# A Minibinder on the Methionine-Rich Face of a Hemerythrin Domain

The target is a hemerythrin domain-containing protein from Helicobacter; the sequence used may be one domain of a longer protein. Hemerythrin domains are helical bundles, best known for holding iron.

Target sequence: MLIKDYMTQEHRACDAEFAKIEECVNAGDFEKAKAAFDAFKAHTLKHFAQEEELLFVKFVEATGMSGGPVEVMTFEHNQMRGLLEQIQDSLEKGDEEAFFGLSDSMMILLQQHNMKEEQMLYNMIQMHLGASNNELVAQLSSM

The binder is a 93-residue helical minibinder.

Starting design: MRKLTDEEIKEIAEELAEELRDDIEEFIEEYEETGDEDAIDEFLDVFMEALEERLGENYEEYGGFVFWQLQVEYIDNVPVLIEAFKKFLERLR

The site combines helical target residues, among them Phe59, Thr63, Val72, Met73 and the stretch from Met115 to His128, with a loop from Met65 to Gly68. It is rich in methionine, so much of it is greasy and flexible, while Lys116, Gln119 and His128 add polar spots.

Three binder helices meet this surface. On helix 1, Asp6 hydrogen-bonds to the target loop and Ile9 packs against Met65. On helix 3, Phe65 and Trp68 cover the middle of the site. On helix 4, Val78, Ile82, Phe85, Lys86 and Leu89 run along the target's Met115–Asn123 stretch and reach Met124.

The structures and the binding changes below all come from computation; nobody has measured them. Each design alters the running best, which is replaced only when predicted binding improves.

## 1. p.Ile82Leu

Binder Ile82, on helix 4, packs against target Met115, Lys116, Gln119 and Met120. This change keeps the side chain greasy and about the same size, but branches it differently.

Predicted affinity decreases, and the running best stays as it was. Leu82 still packs on Met115, Gln119 and Met120 but loses Lys116, which suggests that the shape of the side chain matters here as well as its greasiness.

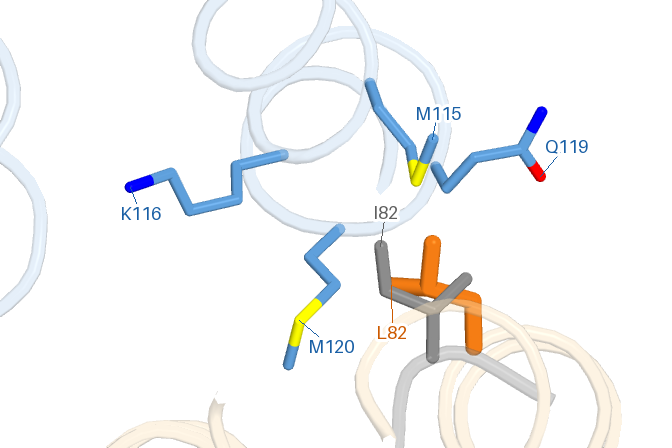
Close-up of p.Ile82Leu, with the old side chain gray, the new one orange, and target Met115, Lys116, Gln119 and Met120 blue. The close-ups each come from a single predicted structure, whose polar contacts are dashed; the description keeps to bonds found in a majority of the models.

## 2. p.Phe85Ser

Phe85 sits on binder helix 4 and packs against target Met120 and Met124. The change swaps a large aromatic ring for a small polar side chain.

The predicted effect is negative, so Phe85 remains. Ser85 keeps Met120 but loses Met124. Nearby, binder Phe67 and Leu89 gain contact with Met120 while Gln71 and Ile82 lose it. A likely reason is that serine offers too little greasy surface to the two methionines.

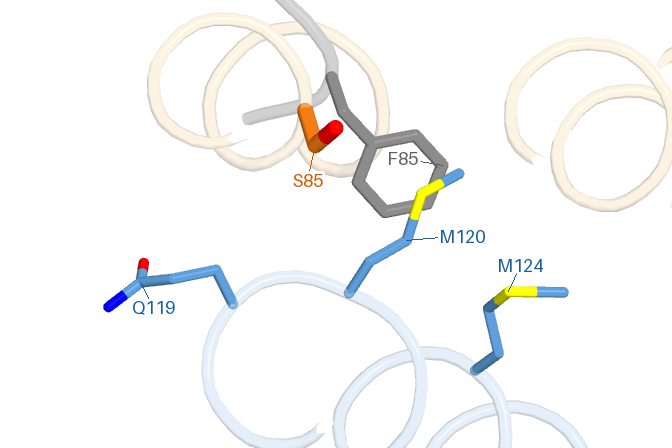
Close-up of p.Phe85Ser with target Gln119, Met120 and Met124.

## 3. p.Ile9Met

Ile9, on binder helix 1, packs against target Met65 in the loop. Methionine is also greasy, but longer and more flexible.

This change is predicted to be damaging, and it is not carried forward. Met9 still packs on Met65 and no other contact changes, so the contacts do not explain the loss.

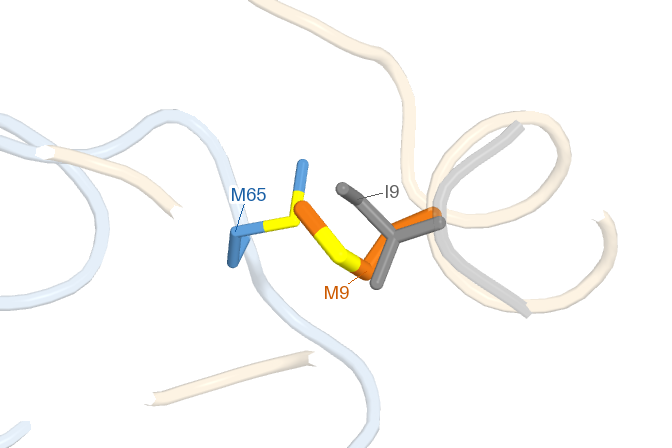
Close-up of p.Ile9Met with target Met65.

## 4. p.Glu61Ile/p.Tyr62Glu/p.Phe65Leu

These three changes fall on binder helix 3. Glu61 only grazes target His128, Tyr62 packs on Met65, and Phe65 fills a pocket lined by Phe59, Thr63, Met65, Pro69 and Met124.

Predicted affinity decreases sharply, and the model no longer settles on a reliable way of docking. One plausible factor is the loss of two aromatic side chains from a greasy region, one of them to a negative charge, but the three changes cannot be separated.

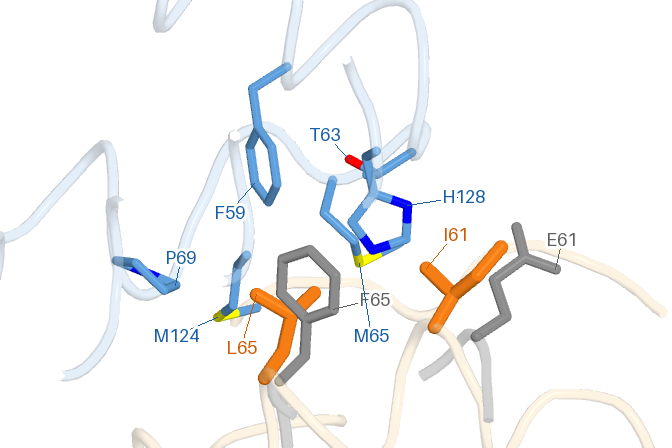
Close-up of p.Phe65Leu and p.Glu61Ile with target Phe59, Thr63, Met65, Pro69, Met124 and His128.

## 5. p.Ile82Ala

Position 82 returns, still as Ile82 against target Met115, Lys116, Gln119 and Met120. Alanine trims the side chain to a single methyl group.

The change is predicted to be damaging, and Ile82 stays. Ala82 reaches only Gln119. Binder Trp68 picks up Lys116, but Asp6 loses its hydrogen bonds to Ser66 while packing on Gly67. With the rest of the interface unchanged, the lost greasy surface is probably not made up elsewhere.

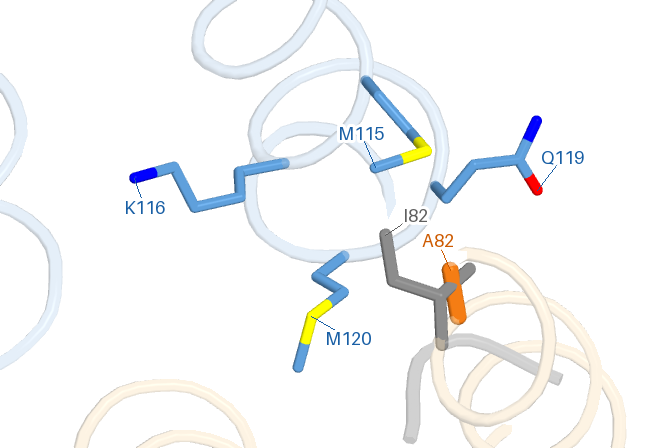
Close-up of p.Ile82Ala with target Met115, Lys116, Gln119 and Met120.

## 6. p.Phe85Gln

Here Phe85, which packs on target Met120 and Met124, becomes glutamine, a longer side chain than serine but still polar.

The predicted effect is strongly negative: the binder loses any dependable placement on the target, and the running best is unchanged. A polar amide is probably a poor partner for two methionines.

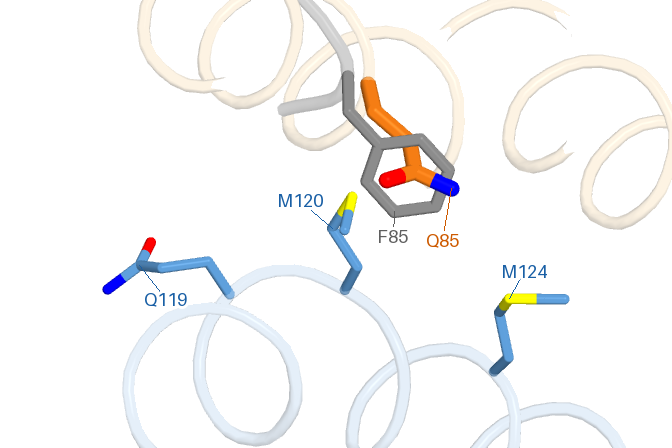
Close-up of p.Phe85Gln with target Gln119, Met120 and Met124.

## 7. p.Trp68Ile/p.Phe85Tyr/p.Leu89Ser

Trp68, on binder helix 3, spans target Gly68, Pro69, Val72, Met73 and Met120. On helix 4, Phe85 packs on Met120 and Met124, and Leu89 on Asn123.

Predicted affinity falls steeply, with no trustworthy docked arrangement, so none of the changes is kept. Together they remove greasy or aromatic surface and add hydroxyl groups, which may weaken the core of the interface; which change matters most is unknown.

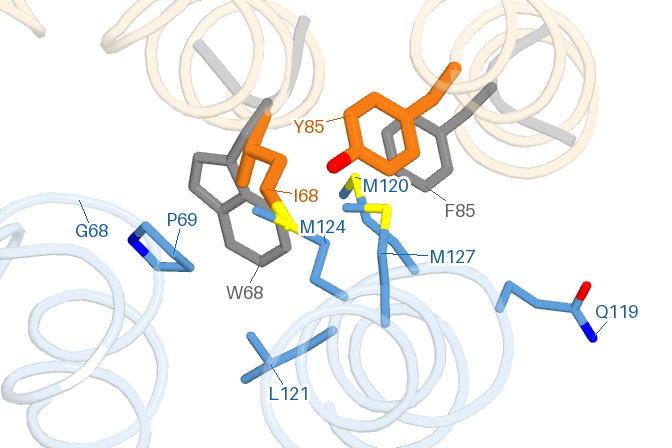
Close-up of p.Trp68Ile and p.Phe85Tyr with target Gly68, Pro69, Gln119, Met120, Leu121, Met124 and Met127.

## 8. p.Trp68Tyr/p.Phe85Ser/p.Lys86Arg

Trp68 and Phe85 change again, this time alongside Lys86, which packs on target Gln119 and hydrogen-bonds to it. Tyrosine keeps an aromatic ring at 68, and arginine keeps the positive charge at 86.

This design is predicted to be far weaker than the running best. Tyr68 loses Met73, Ser85 loses Met124 but touches Gln119, and Arg86 keeps its hydrogen bond. The smaller side chains at 68 and 85 probably cover less of the greasy surface, though their shares of the loss cannot be told apart.

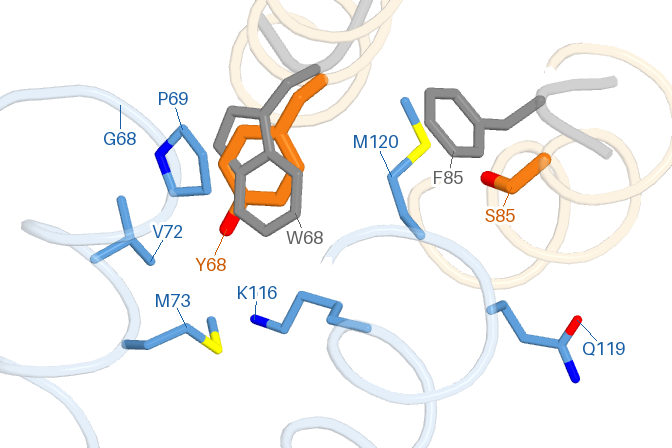
Close-up of p.Trp68Tyr and p.Phe85Ser with target Gly68, Pro69, Val72, Met73, Lys116, Gln119 and Met120.

## 9. p.Asp6Pro/p.Gln71Met/p.Phe85Met

Asp6, on binder helix 1, packs on target Met65 and hydrogen-bonds to Ser66 and to the backbone of Ser66 and Gly67. Gln71 packs on Met120, and Phe85 on Met120 and Met124.

The three changes together are predicted to be severely damaging, and the docking becomes unreliable. Proline cannot replace the hydrogen bonds made by the aspartate side chain, a likely contributor; the two methionine changes cannot be judged separately.

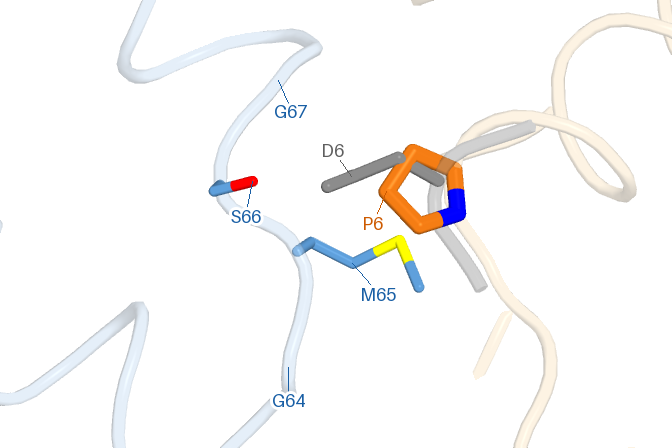
Close-up of p.Asp6Pro with target Gly64, Met65, Ser66 and Gly67.

## 10. p.Asp6Leu/p.Val78Gly/p.Phe85Trp

Asp6 and Phe85 make the same target contacts as before, while Val78, on binder helix 4, packs on target Lys116. The changes put a greasy side chain at 6, remove one at 78 and enlarge the ring at 85.

Predicted affinity drops sharply, and the binder adopts a different pose. Leu6 and Trp85 keep no lasting target contact, and Gly78 merely brushes Phe75 and Gln79. Leucine cannot make aspartate's hydrogen bonds, which may contribute, but the new pose hides the effect of each change.

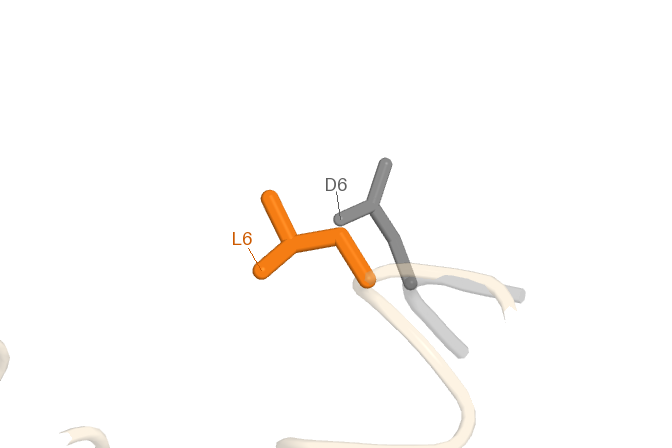
Close-up of p.Asp6Leu, with the old binder laid onto the new pose and no target residue close enough to be drawn.

## 11. p.Thr5Ala/p.Asp6Arg/p.Ile82Trp

Thr5, in a binder loop, lightly touches target Met65. Asp6 hydrogen-bonds to the Ser66–Gly67 loop, and Ile82 packs on Met115, Lys116, Gln119 and Met120. The changes reverse the charge at 6 and add a bulky ring at 82.

The predicted effect is strongly negative, again without a docking the model can stand behind. Losing aspartate's negative charge and crowding position 82 are both plausible causes, and nothing here separates them.

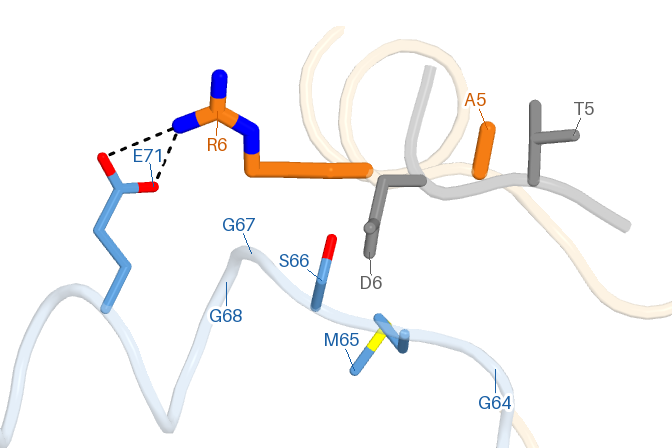
Close-up of p.Asp6Arg and p.Thr5Ala with target Gly64, Met65, Ser66, Gly67, Gly68 and Glu71.

## 12. p.Glu61Phe/p.Ile82Gly/p.Phe85Leu

The running best is still the starting design. Its Glu61 grazes target His128, Ile82 packs on Met115, Lys116, Gln119 and Met120, and Phe85 packs on Met120 and Met124. The changes add a ring at 61, remove the side chain at 82 and shrink the one at 85.

Predicted affinity increases, and all three changes carry forward in a new running best. Phe61 packs on Thr63 and His128, Leu85 keeps both methionines, and Gly82 barely reaches Gln119 and Met120. Trp68 gains Lys116 and Met124. The added aromatic surface at 61 may help, but the gain belongs to the combination.

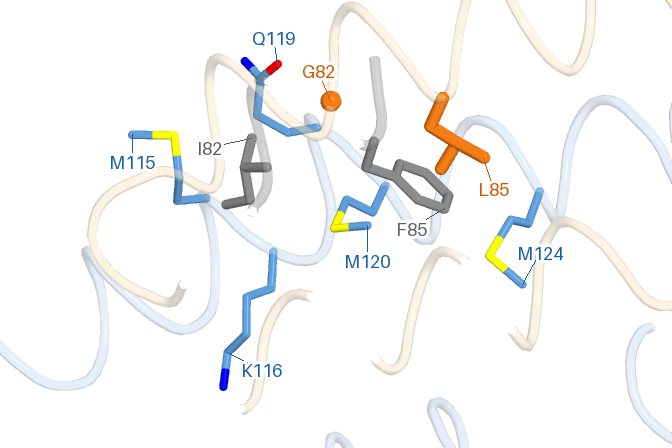
Close-up of p.Phe85Leu and p.Ile82Gly with target Met115, Lys116, Gln119, Met120 and Met124.

## 13. p.Leu4Ile/p.Glu83Gln/p.Leu85Arg

In the new running best, binder Leu4 skims target Met65, Glu83 skims Gln119, and Leu85 packs on Met120 and Met124. The change at 85 introduces a long, positively charged side chain.

These changes are predicted to be very damaging, and Leu85 stays. The pose shifts: Arg85 holds Met120 but not Met124, and Trp68, Gln71 and Val78 each lose a methionine contact. Placing a charge against greasy methionines is a likely cause, though the other two changes came with it.

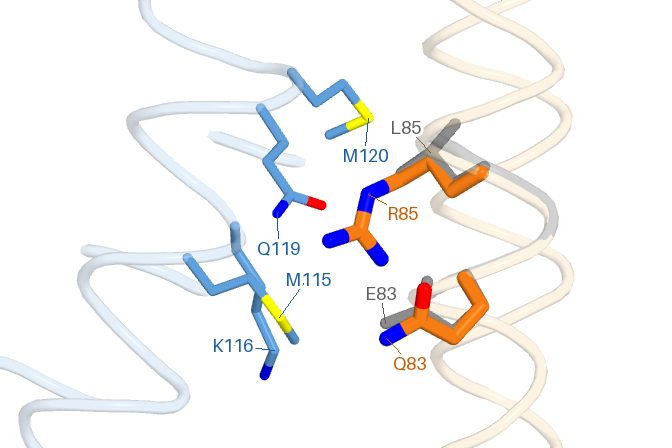
Close-up of p.Leu85Arg and p.Glu83Gln, with the old binder laid onto the new pose, and target Met115, Lys116, Gln119 and Met120.

## 14. p.Asp6Glu/p.Phe61Glu/p.Gly82Ala

Asp6 now packs on target Met65 and Gly67 and hydrogen-bonds to the backbone of Gly67. Phe61 packs on Thr63 and His128, while Gly82 just reaches Gln119 and Met120. The change at 61 restores the original glutamate.

Predicted affinity decreases sharply, so the running best holds. Glu6 hydrogen-bonds to the backbone of Ser66 and Gly67 but no longer packs on Gly67. Glu61 only skims Thr63 and His128, Ala82 packs on Gln119, and Val78 loses Lys116. Losing the ring at 61 probably costs contact surface, but the blame remains shared.

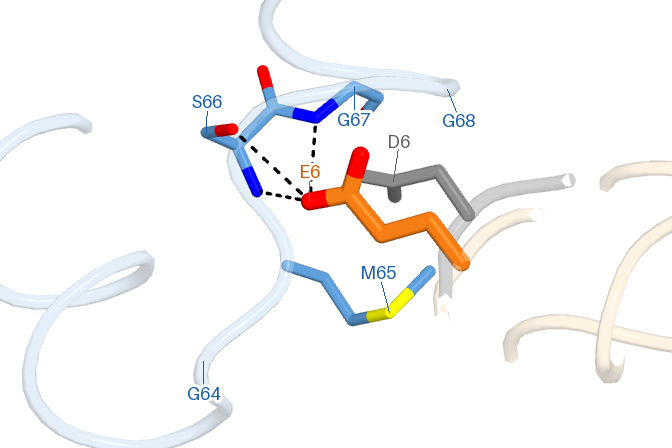
Close-up of p.Asp6Glu with target Gly64, Met65, Ser66, Gly67 and Gly68.

## 15. p.Phe67Met

Phe67, on binder helix 3, has only a light touch on target Met120. Methionine replaces its rigid ring with a flexible, greasy chain.

The change is predicted to be advantageous, and Met67 joins the running best. It packs on Met120, as Leu81 now does, and Phe65 gains His128; in exchange, Trp68 loses Met124, Val78 loses Met120 and Lys86 loses its packing on Asn123. A flexible side chain may simply fit better against Met120.

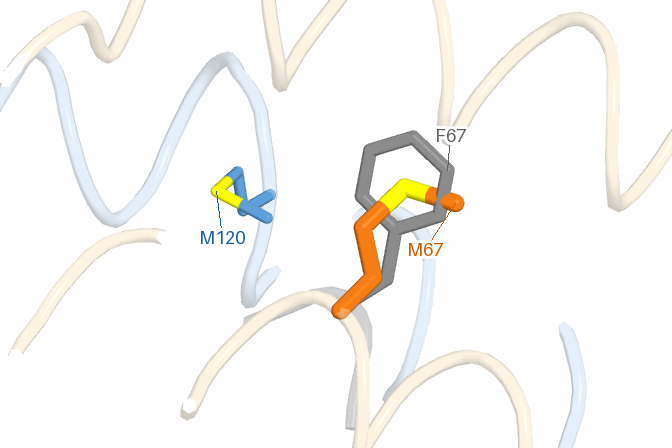
Close-up of p.Phe67Met with target Met120.

## 16. p.Gly64Asp

Gly64, on binder helix 3, lies close to target Met124 with little real contact. Aspartate adds a side chain and a negative charge.

The change is predicted to be tolerated, with no real difference in affinity, and Gly64 stays in the running best. Asp64 packs on Met124 and hydrogen-bonds to His128, while Trp68 regains Met124. The new contacts bring no predicted gain, perhaps because a charge beside methionine offsets them.

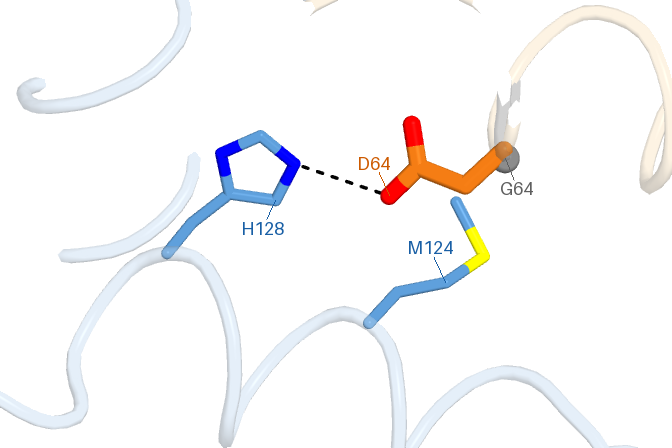
Close-up of p.Gly64Asp with target Met124 and His128.

## 17. p.Leu85Gln

Leu85 packs on target Met120 and Met124 from binder helix 4. Glutamine is somewhat longer, and polar.

Predicted affinity decreases by a wide margin, and Leu85 is retained. Gln85 still packs on both methionines and Val78 gains Met120, though Phe65 loses His128. Since the local contacts survive, the likely problem is polarity: an amide is less at home than leucine in a greasy setting.

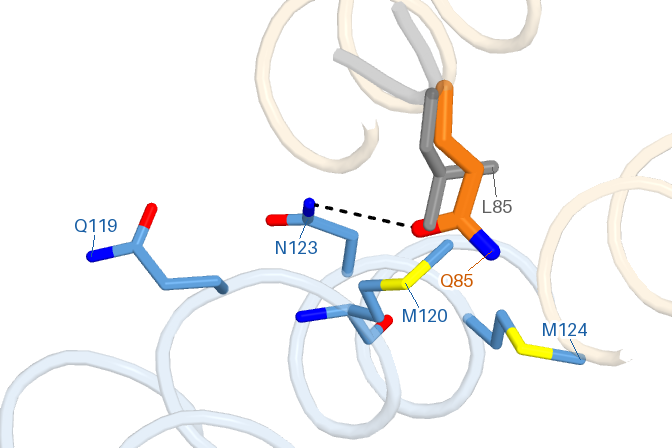
Close-up of p.Leu85Gln with target Gln119, Met120, Asn123 and Met124.

## 18. p.Val72Met/p.Val78Ile/p.Lys86Arg

Binder Val72, on helix 3, has no stable target contact. Val78 packs on target Met115, Lys116 and Gln119, and Lys86 hydrogen-bonds to Gln119. All three changes are conservative in character.

The predicted effect is negative, and none is kept. Met72 still makes no lasting contact and Ile78 keeps all of its partners, but Arg86 loses Gln119 and Leu81 loses Met120. The missing hydrogen bond may contribute, although the changes were not tested apart.

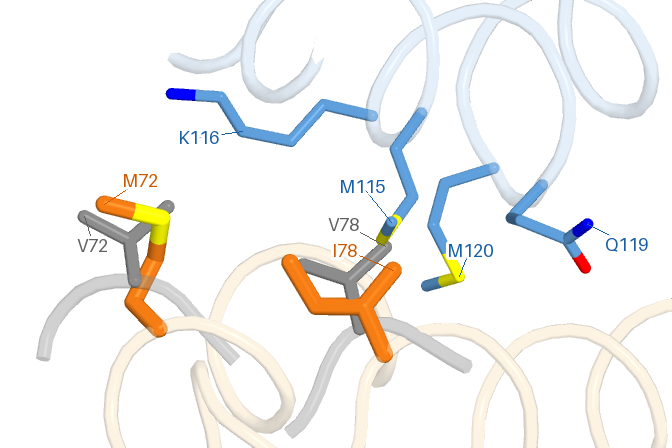
Close-up of p.Val78Ile and p.Val72Met with target Met115, Lys116, Gln119 and Met120.

## 19. p.Gly82Val

Gly82 grazes target Gln119 and Met120 on binder helix 4. Valine restores a greasy, branched side chain at this position.

This change is predicted to be highly damaging, and Gly82 remains. Val82 finds no lasting target contact, and Val78 loses Met115 and Lys116. Asp6 gains a hydrogen bond to Ser66 but no longer packs on Gly67. With its present neighbors, position 82 may lack room for the added bulk.

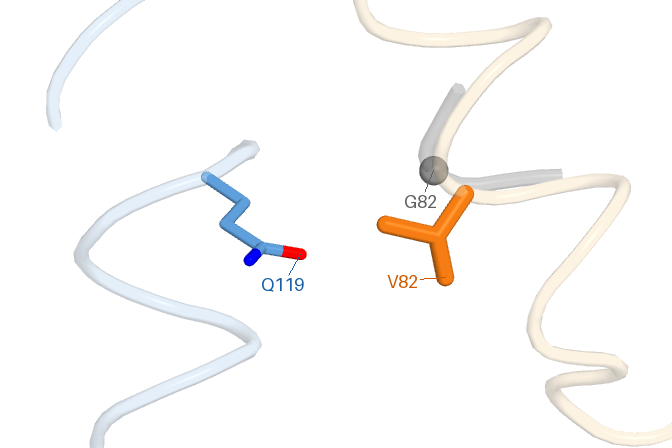
Close-up of p.Gly82Val, with the old binder laid onto the new pose, and target Gln119.

## The best design

The overall best is the design carrying p.Glu61Phe/p.Phe67Met/p.Ile82Gly/p.Phe85Leu, with a large predicted gain in affinity over the start.

Final design: MRKLTDEEIKEIAEELAEELRDDIEEFIEEYEETGDEDAIDEFLDVFMEALEERLGENYEFYGGFVMWQLQVEYIDNVPVLGEALKKFLERLR

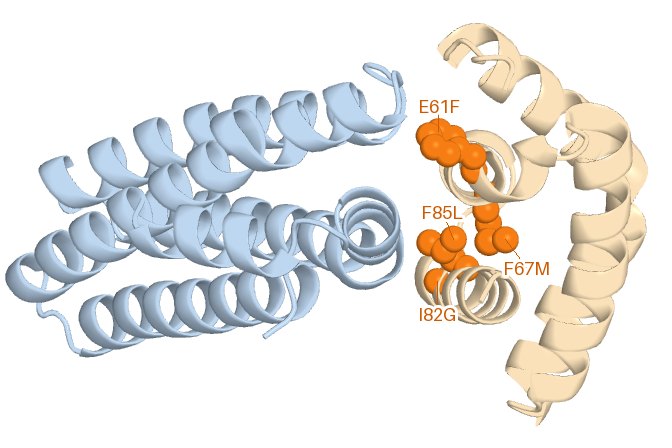
The whole final complex, with the target pale blue, the binder pale orange, and the side chains that differ from the start shown as orange spheres.

## What this target wants from a binder

The predictions favor greasy surface against the target's methionines. Position 85 is the clearest case: leucine serves in the best design and phenylalanine in the start, while serine and glutamine, each tested alone, are predicted to weaken binding. Arginine, tyrosine, methionine and tryptophan also fared badly there, but only alongside other changes. At 67, methionine is favored over phenylalanine by a direct comparison.

Aromatic side chains appear to suit the center. Phe65 and Trp68 cover much of it, and every design that replaced either did poorly, always with other changes present. Phe61, against Thr63 and His128, belongs to a favorable combination, so its own share is unproven.

At the target loop, a short, negatively charged side chain at position 6 looks best. Proline, leucine, arginine and even glutamate accompanied large predicted losses, though never alone. Lys86 is worth keeping for its hydrogen bond to Gln119, with similar caution.

Position 82 depends on its surroundings. In the starting design, isoleucine is preferred to leucine or alanine; in the best design, glycine is preferred to valine. What to avoid, then, is polarity or charge facing Met120 and Met124, and bulk at 82 once glycine is in place. Extra contacts alone are no guide, as Asp64 shows: they can appear without any predicted gain.